The bacterial flagellar export chaperone FlgN presents a mixed chemical problem. Along its helices, methionines and leucines lie among arginines, lysines and amide side chains, so a binder has to cover the greasy patches without burying polar groups that have no partner. The binder here is a 93-residue minibinder that meets this surface mainly through helices 1 and 4. All structures and outcomes below come from computation rather than experiment.

Target sequence: MADQLLPLLDQQLSHLQSLHQVMKNEELLLGYPRVPQSPFQEATEQKRFLVAAIGHNETRRQALEQESGLCAPYENNEVMHTVWNAIKDLTTTLKEMNYRNHQMLKLHMQFNQERLDFMKKHNNQATYGSDGQESRTPVLGKKISV

Starting binder: PPVKDMTEEQVIEKIEDFLGNLIKIAIDGFSNGETAEEVSKKLSDFLEFSGQYEVFLEIKEYHPDIVEKHKDLIDDSLIFVKMGVAWFADGPF

Predicted starting complex, target first:
């Protein structure tokens, strides 16, 4: 029945609005010099749940279109057309936020790699350079290739 | 040498090799536009066939003091790999 389609669109918009808040939280957490582990893991889990729910609802939307003969952007139904446009606009915003948060996560991972390199080099350098006085200039260990 | 007989310097080197390789797989996946399935496969293969995961587990067993000393960095490294994989699986709408 086509009367199930509008409630589904409303639910989809609600899921997208929730995901928007989760991605704002994700962006905030990625702004710390060291990402807070527990809150970041919780945000990622919430994001995965919402993305799955959104995917499920999209599959149902397509099935209801097939059953009813209605098609997005639902131009013959002003209410459905309005909700559909809100869904499209928010989806575009979320894709942009997702890309930006993805790039920030990558930078944190790269910085973590530098921390690992520093741990290895300072362990070796601490054996030879821990004489109670550090160099006044930054000391960089050389990378060792095996 | 057997893991139980490793020096602290040797233990740290093994930890760095393991975590560094895990993170490298994830970073390369981001840079190359790989799918979650592709990155997960590479991580699984590394964990199963490299031998480095087994060594890491033995280090946790025989050198817990060294693991605790570097706990924050080890935990951060593992969470970034785990969350990076989860992020690929969340594909765009």
């Amino acid at each position: 029945m086509a009367d199930q389609l509008l409630p589904l669109l409303d639910q989809q918009l609600s899921h997208l609005q929730s995901l928007h808040q989760v991605m704002k939280n994700e962006e905030l957490l990625l702004g710390y010099p060291r990402v807070p582990q527990s809150p970041f893991q919780e945000a990622t889990e919430q994001k995965r749940f919402l993305v799955a729910a959104i995917g499920h609802n999209e599959t149902r939307r397509q099935a209801l279109e097939q059953e009813s003969g209605l098609c997005a952007p639902y131009e013959n139904n002003e209410v459905m057309h309005t909700v559909w446009n809100a869904i499209k606009d928010l989806t575009t915003t979320l894709k942009e936020m997702n890309y930006r948060n993805h790039q920030m996560l990558k930078l944190h991972m790269q910085f973590n790699q530098e921390r690992l390199d520093f741990m290895k080099k300072h362990n070796n350098q601490a054996t030879y350079g821990s004489d109670g006085q550090e160099s006044r200039t930054p000391v960089l260990g050389k990378k060792i290739s095996v | 040498p057997p893991v139980k007989d490793m020096t602290e310097e040797q233990v740290i080197e093994k930890i760095e090799d393991f975590l560094g390789n895990l993170i490298k797989i994830a970073i390369d996946g981001f840079s190359n536009g790989e799918t979650a399935e592709e990155v997960s496969k590479k991580l699984s293969d590394f964990l199963e066939f490299s031998g480095q995961y087994e060594v890491f587990l033995e280090i946790k067993e025989y050198h817990p003091d060294i693991v605790e000393k570097h706990k924050d960095l080890i935990d951060d490294s593992l969470i970034f790999v785990k969350m990076g994989v989860a992020w690929f699986a969340d594909g765009p709408f």

Each trial is built on, and compared with, the current lead, meaning the best design up to that point.

## Trial 1: I12V/W87F

Predicted affinity after I12V/W87F stands level with that of the starting design, which remains the current lead. On helix 1, valine still reaches the target's Met119 and Asn123. On helix 4, phenylalanine loses the indole's hydrogen bond to target Glu26 but stays against Asn101, His102 and Leu105, which suggests that the packing matters more than that bond.

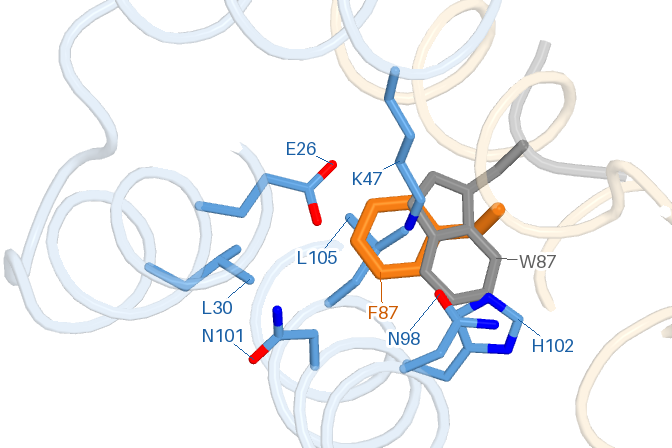
W87F near target Glu26, Asn101, His102 and Leu105, with the old side chain gray, the new one orange and target residues blue. Each close-up shows one of several predicted models, with close polar atoms joined by dashes; the text follows the consensus of the predictions, so the two can differ.

## Trial 2: E16F/H70M

E16F/H70M appears detrimental to predicted binding and is dropped. In the current lead, Glu16 on helix 1 lies against target Leu116 and pairs with Lys120, while His70 on helix 4 touches target Met119. The variant cannot be placed reliably on the target, so its contacts offer no explanation and neither swap can be singled out.

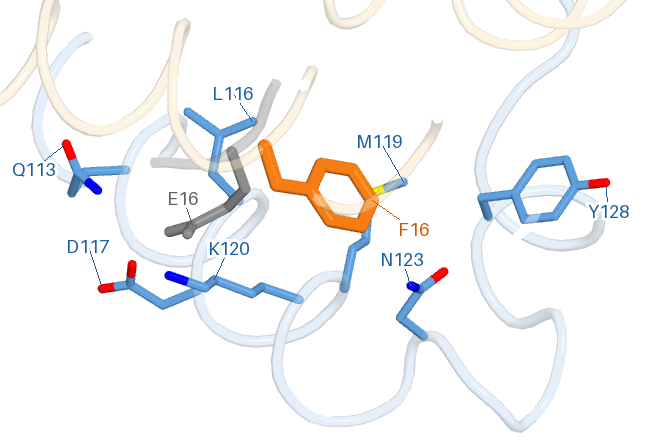
E16F with target Leu116, Asp117 and Lys120.

## Trial 3: W87F

W87F alone renders the binder neither more nor less potent in the prediction, so tryptophan stays. The smaller ring rests against target Glu26, Asn101, His102 and Leu105, without the hydrogen bond to Glu26. The salt bridge from binder Glu16 to target Lys120 also disappears, so neither polar link seems essential.

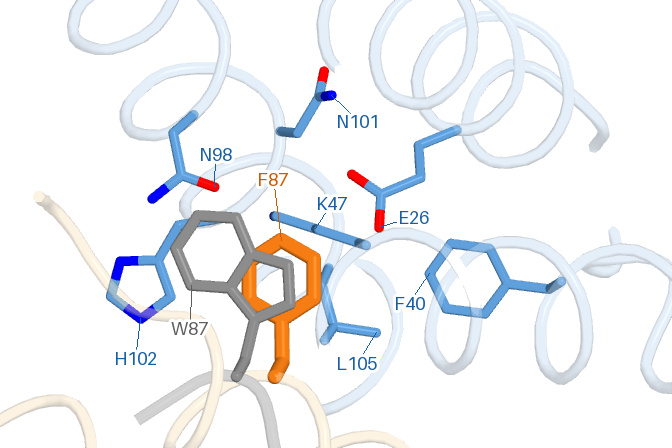
W87F among target Glu26, Phe40, Asn101, His102 and Leu105.

## Trial 4: I27M/L73P

The I27M/L73P variant reduces computed binding and is set aside. Binder Ile27 normally covers target Met109 and Gln110, and binder Leu73 sits among target Arg115, Leu116 and Met119. No dependable model of the new complex emerges. Proline lacks a backbone amide hydrogen and may distort helix 4, though the methionine on helix 1 could also contribute.

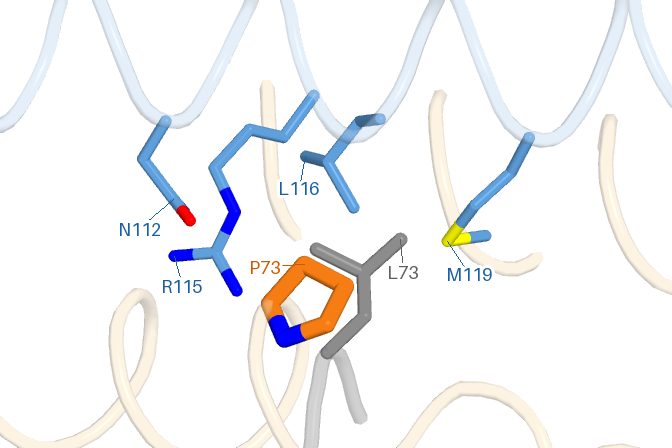
L73P with target Asn112, Arg115, Leu116 and Met119.

## Trial 5: I79F

Predicted affinity after I79F stands far above that of the current lead. Isoleucine at this helix 4 position meets only the target's Gln37 and Gln41, whereas phenylalanine keeps Gln37 and reaches Val35 and Phe40. The longer, flat side chain probably gains by finding hydrophobic partners. Elsewhere, the backbone of binder Gly20 acquires a hydrogen bond to target Gln113, and binder Met83 leaves target Thr44. The swap is carried forward.

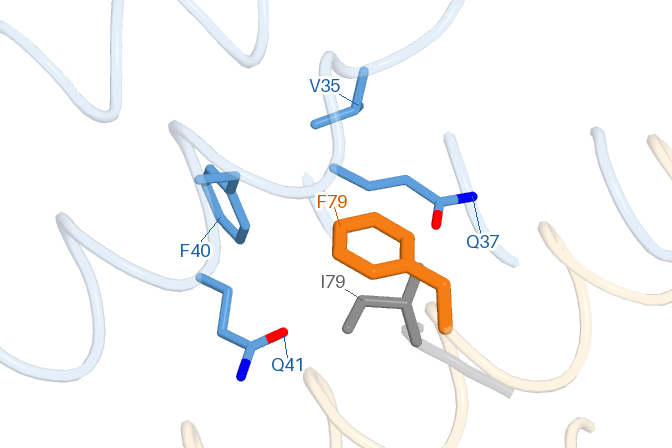
I79F beside target Val35, Gln37, Phe40 and Gln41.

## Trial 6: D90M

D90M appears beneficial to modelled binding and joins the current lead. Asp90, late in binder helix 4, forms a salt bridge with target Arg48; methionine instead lies along both Lys47 and Arg48. Their long aliphatic stems are usable nonpolar surface, plausibly worth more than an ion pair competing with water. Binder Trp87 also gains a hydrogen bond to target Thr44, while binder Phe93 loses touch with target Met23 and Val51.

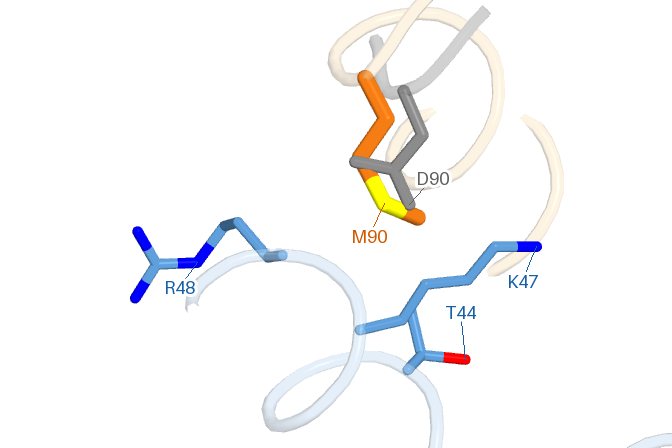
D90M beside target Thr44, Lys47 and Arg48.

## Trial 7: I12V

I12V leaves the binder's expected potency about where it is, and is not kept. In the current lead, Ile12 touches target Met119; valine holds that contact and adds Asn123. Either branched side chain seems sufficient for this part of helix 1.

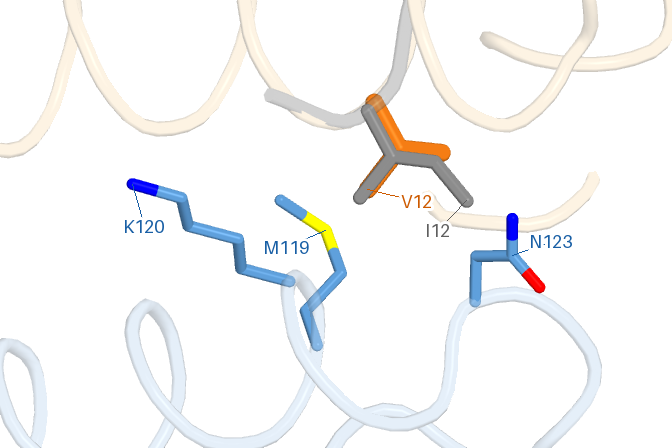
I12V near target Met119, Lys120 and Asn123.

## Trial 8: D75Q/F79N

The D75Q/F79N variant sharply reduces predicted binding and is discarded. Binder Asp75 only grazes target Gln37, and glutamine finds no lasting partner. Asparagine at binder position 79 retains target Gln37 but gives up Val35 and Phe40. Nearby, binder Asp72 loses its salt bridge to target Arg34, and binder Asp76 its hydrogen bond to Gln37. New packing by binder Met83 and Phe93 does not compensate. Removing the ring is the likelier cause, although the swaps are not separated.

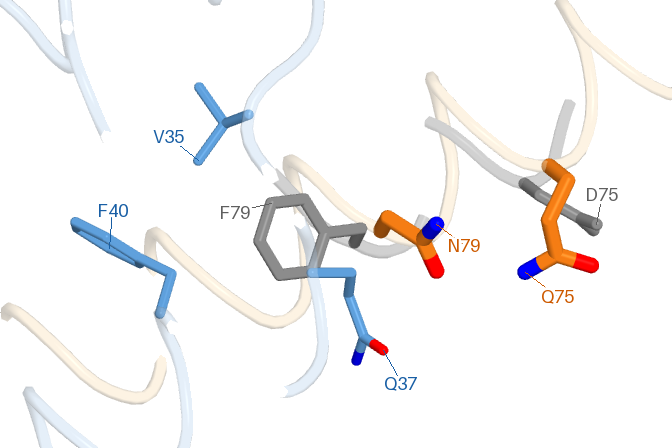
F79N and D75Q with target Val35, Gln37 and Phe40.

## Trial 9: F30L/L73A

Computed affinity after F30L/L73A falls far below that of the current lead, which is retained. Phe30 on binder helix 1 spans target His102, Leu105, Lys106 and Met109; leucine misses the hydrophobic pair, Leu105 and Met109. Alanine at binder position 73 loses target Met119 and merely brushes Asn112, Arg115 and Leu116. Both swaps thin the nonpolar packing, which probably explains the drop, in unknown proportions.

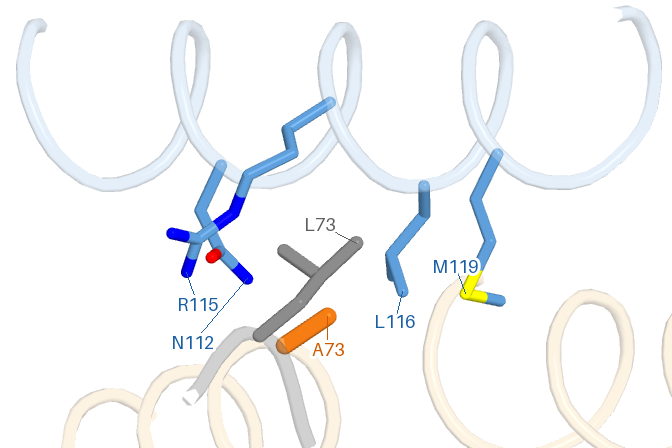
L73A facing target Asn112, Arg115, Leu116 and Met119.

## Trial 10: D72Q

D72Q appears inconsequential for predicted binding, and aspartate stays. Glutamine at this helix 4 position still leans on target Arg34 but cannot form the salt bridge. That charge pair seems to add little, perhaps because water solvates the separated charges nearly as well.

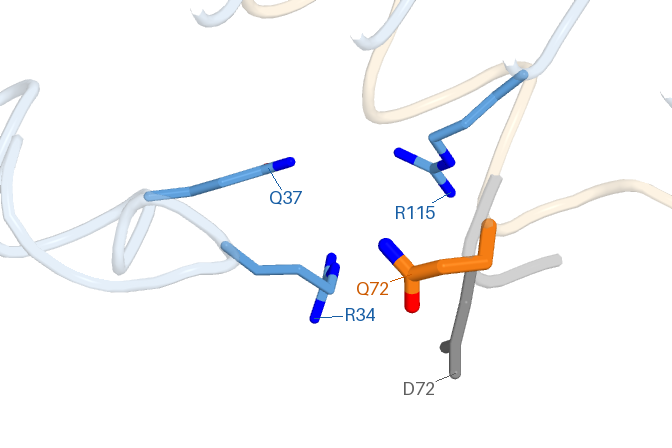
D72Q near target Arg34, Gln37 and Arg115.

## Trial 11: D76V/F80M

D76V/F80M is predicted to render the binder less potent and is dropped. Asp76 on binder helix 4 bridges target Arg34 and Arg115 and hydrogen bonds to Gln37; valine can do neither and hardly reaches them. Methionine at binder position 80 keeps target Val35, His108 and Met109 but loses Leu105 and Asn112. Taking the carboxylate from between the arginines is a plausible cause, though it is not tested alone.

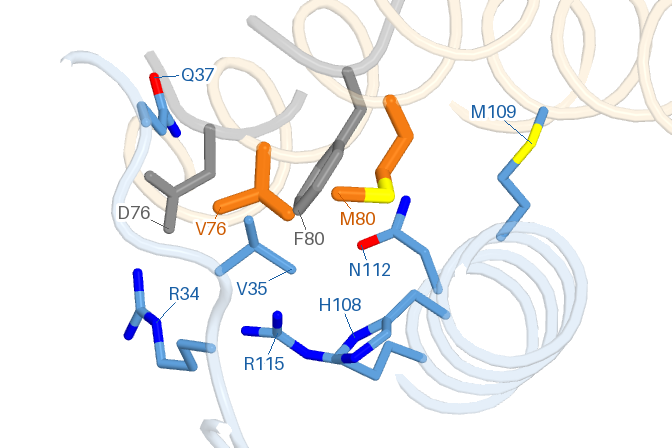
F80M and D76V with target Arg34, Gln37, His108, Met109 and Arg115.

## Trial 12: F93I

The F93I variant does essentially nothing to computed binding and is not adopted. The binder's terminal loop residue, Phe93, contacts target Leu16, Leu19, Ile54, Leu94 and Lys95. Isoleucine settles instead against target Leu19, Met23 and Asn98, suggesting that the chain end can find comparable packing in different ways.

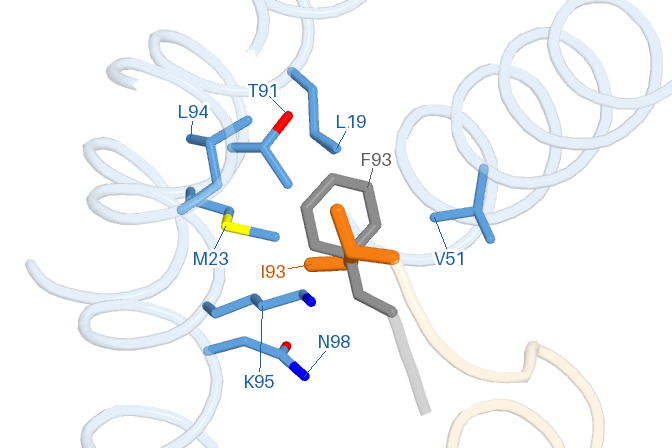
F93I among target Leu19, Met23, Leu94, Lys95 and Asn98.

## Trial 13: E16A/F80L

Predicted affinity after E16A/F80L stands above that of the current lead, and both swaps are carried forward. Alanine at binder position 16 still touches target Lys120, giving up the salt bridge and the Leu116 contact, but it removes a negative charge near target Asp117. Leucine at binder position 80 keeps target His108, Met109 and Asn112 while releasing Val35 and Leu105, and binder Ile23 gains contact with Asn112. Relief of repulsion, a better fit between helices, or both could account for the gain.

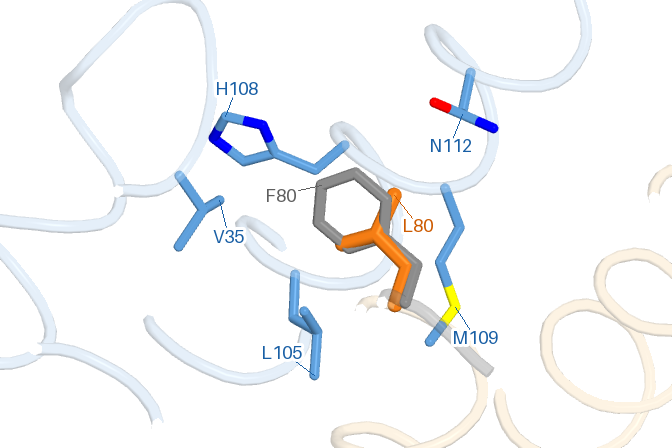
F80L beside target Val35, Leu105, His108, Met109 and Asn112.

## Trial 14: K82Q/F93L

K82Q/F93L appears neutral for modelled binding, so the current lead stands. Position 82 on binder helix 4 only skims target Gln41 with either side chain. Leucine at the binder's terminus keeps target Leu94 and Lys95 but loses Leu16, Leu19, Ile54 and Thr91, again suggesting that the terminal ring contributes less than its broad footprint implies.

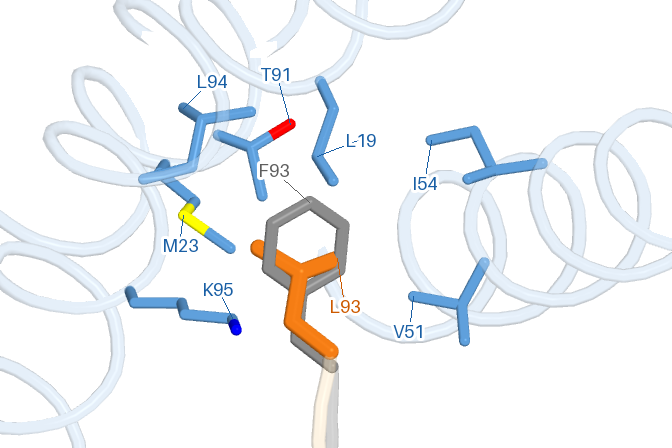
F93L with target Leu19, Ile54, Thr91, Leu94 and Lys95.

## Trial 15: I27V/M83F

I27V/M83F renders the binder much less potent in the prediction and is discarded. Valine at binder position 27 keeps target Met109 but loses Gln110; phenylalanine at 83, on helix 4, keeps target Gln41 and Thr44 but loses Phe40. Helix 1 also sheds contacts through Gly20, Ala26 and Phe30, while helix 4 gains others through Asp75 and Phe88. A rigid ring replacing flexible methionine may shift the binder's seating, but the shorter valine could also be responsible.

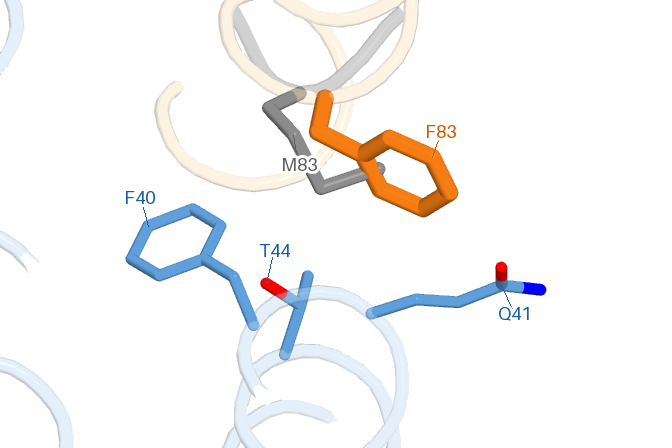
M83F against target Phe40, Gln41 and Thr44.

## Trial 16: G84M

The G84M variant makes essentially no difference to expected binding, and glycine stays. Gly84 on binder helix 4 scarcely meets target Leu105 and Met109, whereas methionine rests on Lys106 and Met109, and binder Met90 picks up target Thr44. However, binder Ala26 and Phe30 lose Met109, so the added bulk may simply trade one contact for another.

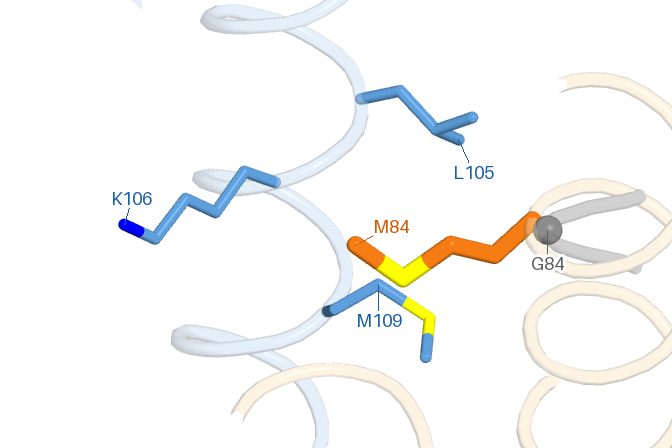
G84M near target Leu105, Lys106 and Met109.

## Trial 17: F30Y

Computed affinity after F30Y stands level with that of the current lead, and the swap is not kept. Tyrosine preserves the ring's packing against target His102, Lys106 and Met109, adds a hydrogen bond to His102 and loses Leu105. Gain and loss seem to cancel.

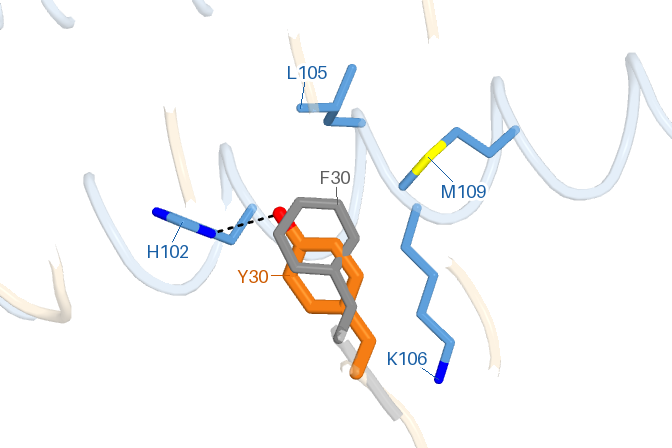
F30Y beside target His102, Leu105, Lys106 and Met109.

## The resulting design and what FlgN wants

The best design overall is that of trial 13, which carries E16A/I79F/F80L/D90M. Its interface is modelled with confidence, and it is predicted to bind far better than the start.

Final sequence: PPVKDMTEEQVIEKIADFLGNLIKIAIDGFSNGETAEEVSKKLSDFLEFSGQYEVFLEIKEYHPDIVEKHKDLIDDSLFLVKMGVAWFAMGPF

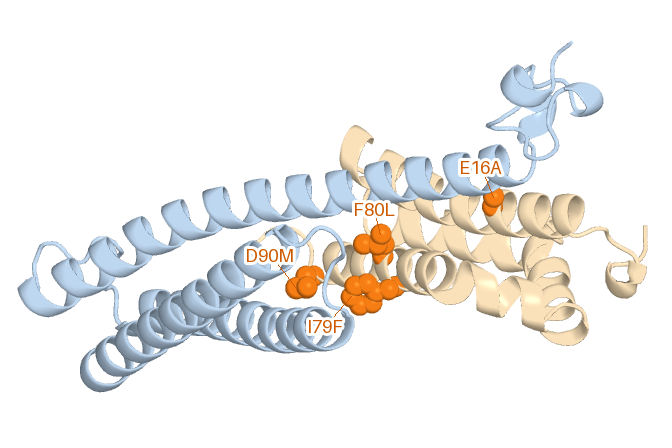
The whole final complex, with the target pale blue, the binder pale orange and the side chains that differ from the start as orange spheres.

The predictions favor hydrophobic side chains of matched size along binder helix 4. The clearest cases are an aromatic ring at 79, reaching target Val35 and Phe40, and methionine at 90, along target Lys47 and Arg48. Alanine at binder position 16 and leucine at 80 are favored as a pair. Paired swaps also argue, less directly, for keeping the binder's Ile27, Leu73, flexible Met83 and an aromatic at 30, along with Asp76 between target Arg34 and Arg115.

There is more freedom at binder positions 12, 87 and 93, which accept related hydrophobic residues, at 84, which tolerates methionine, and at 72 and 82, where the charge seems dispensable. The predictions disfavor variants that put proline in helix 4, shrink the side chains at 30, 73 or 79, remove the carboxylate at 76, or place a bulky ring at 16 or 83.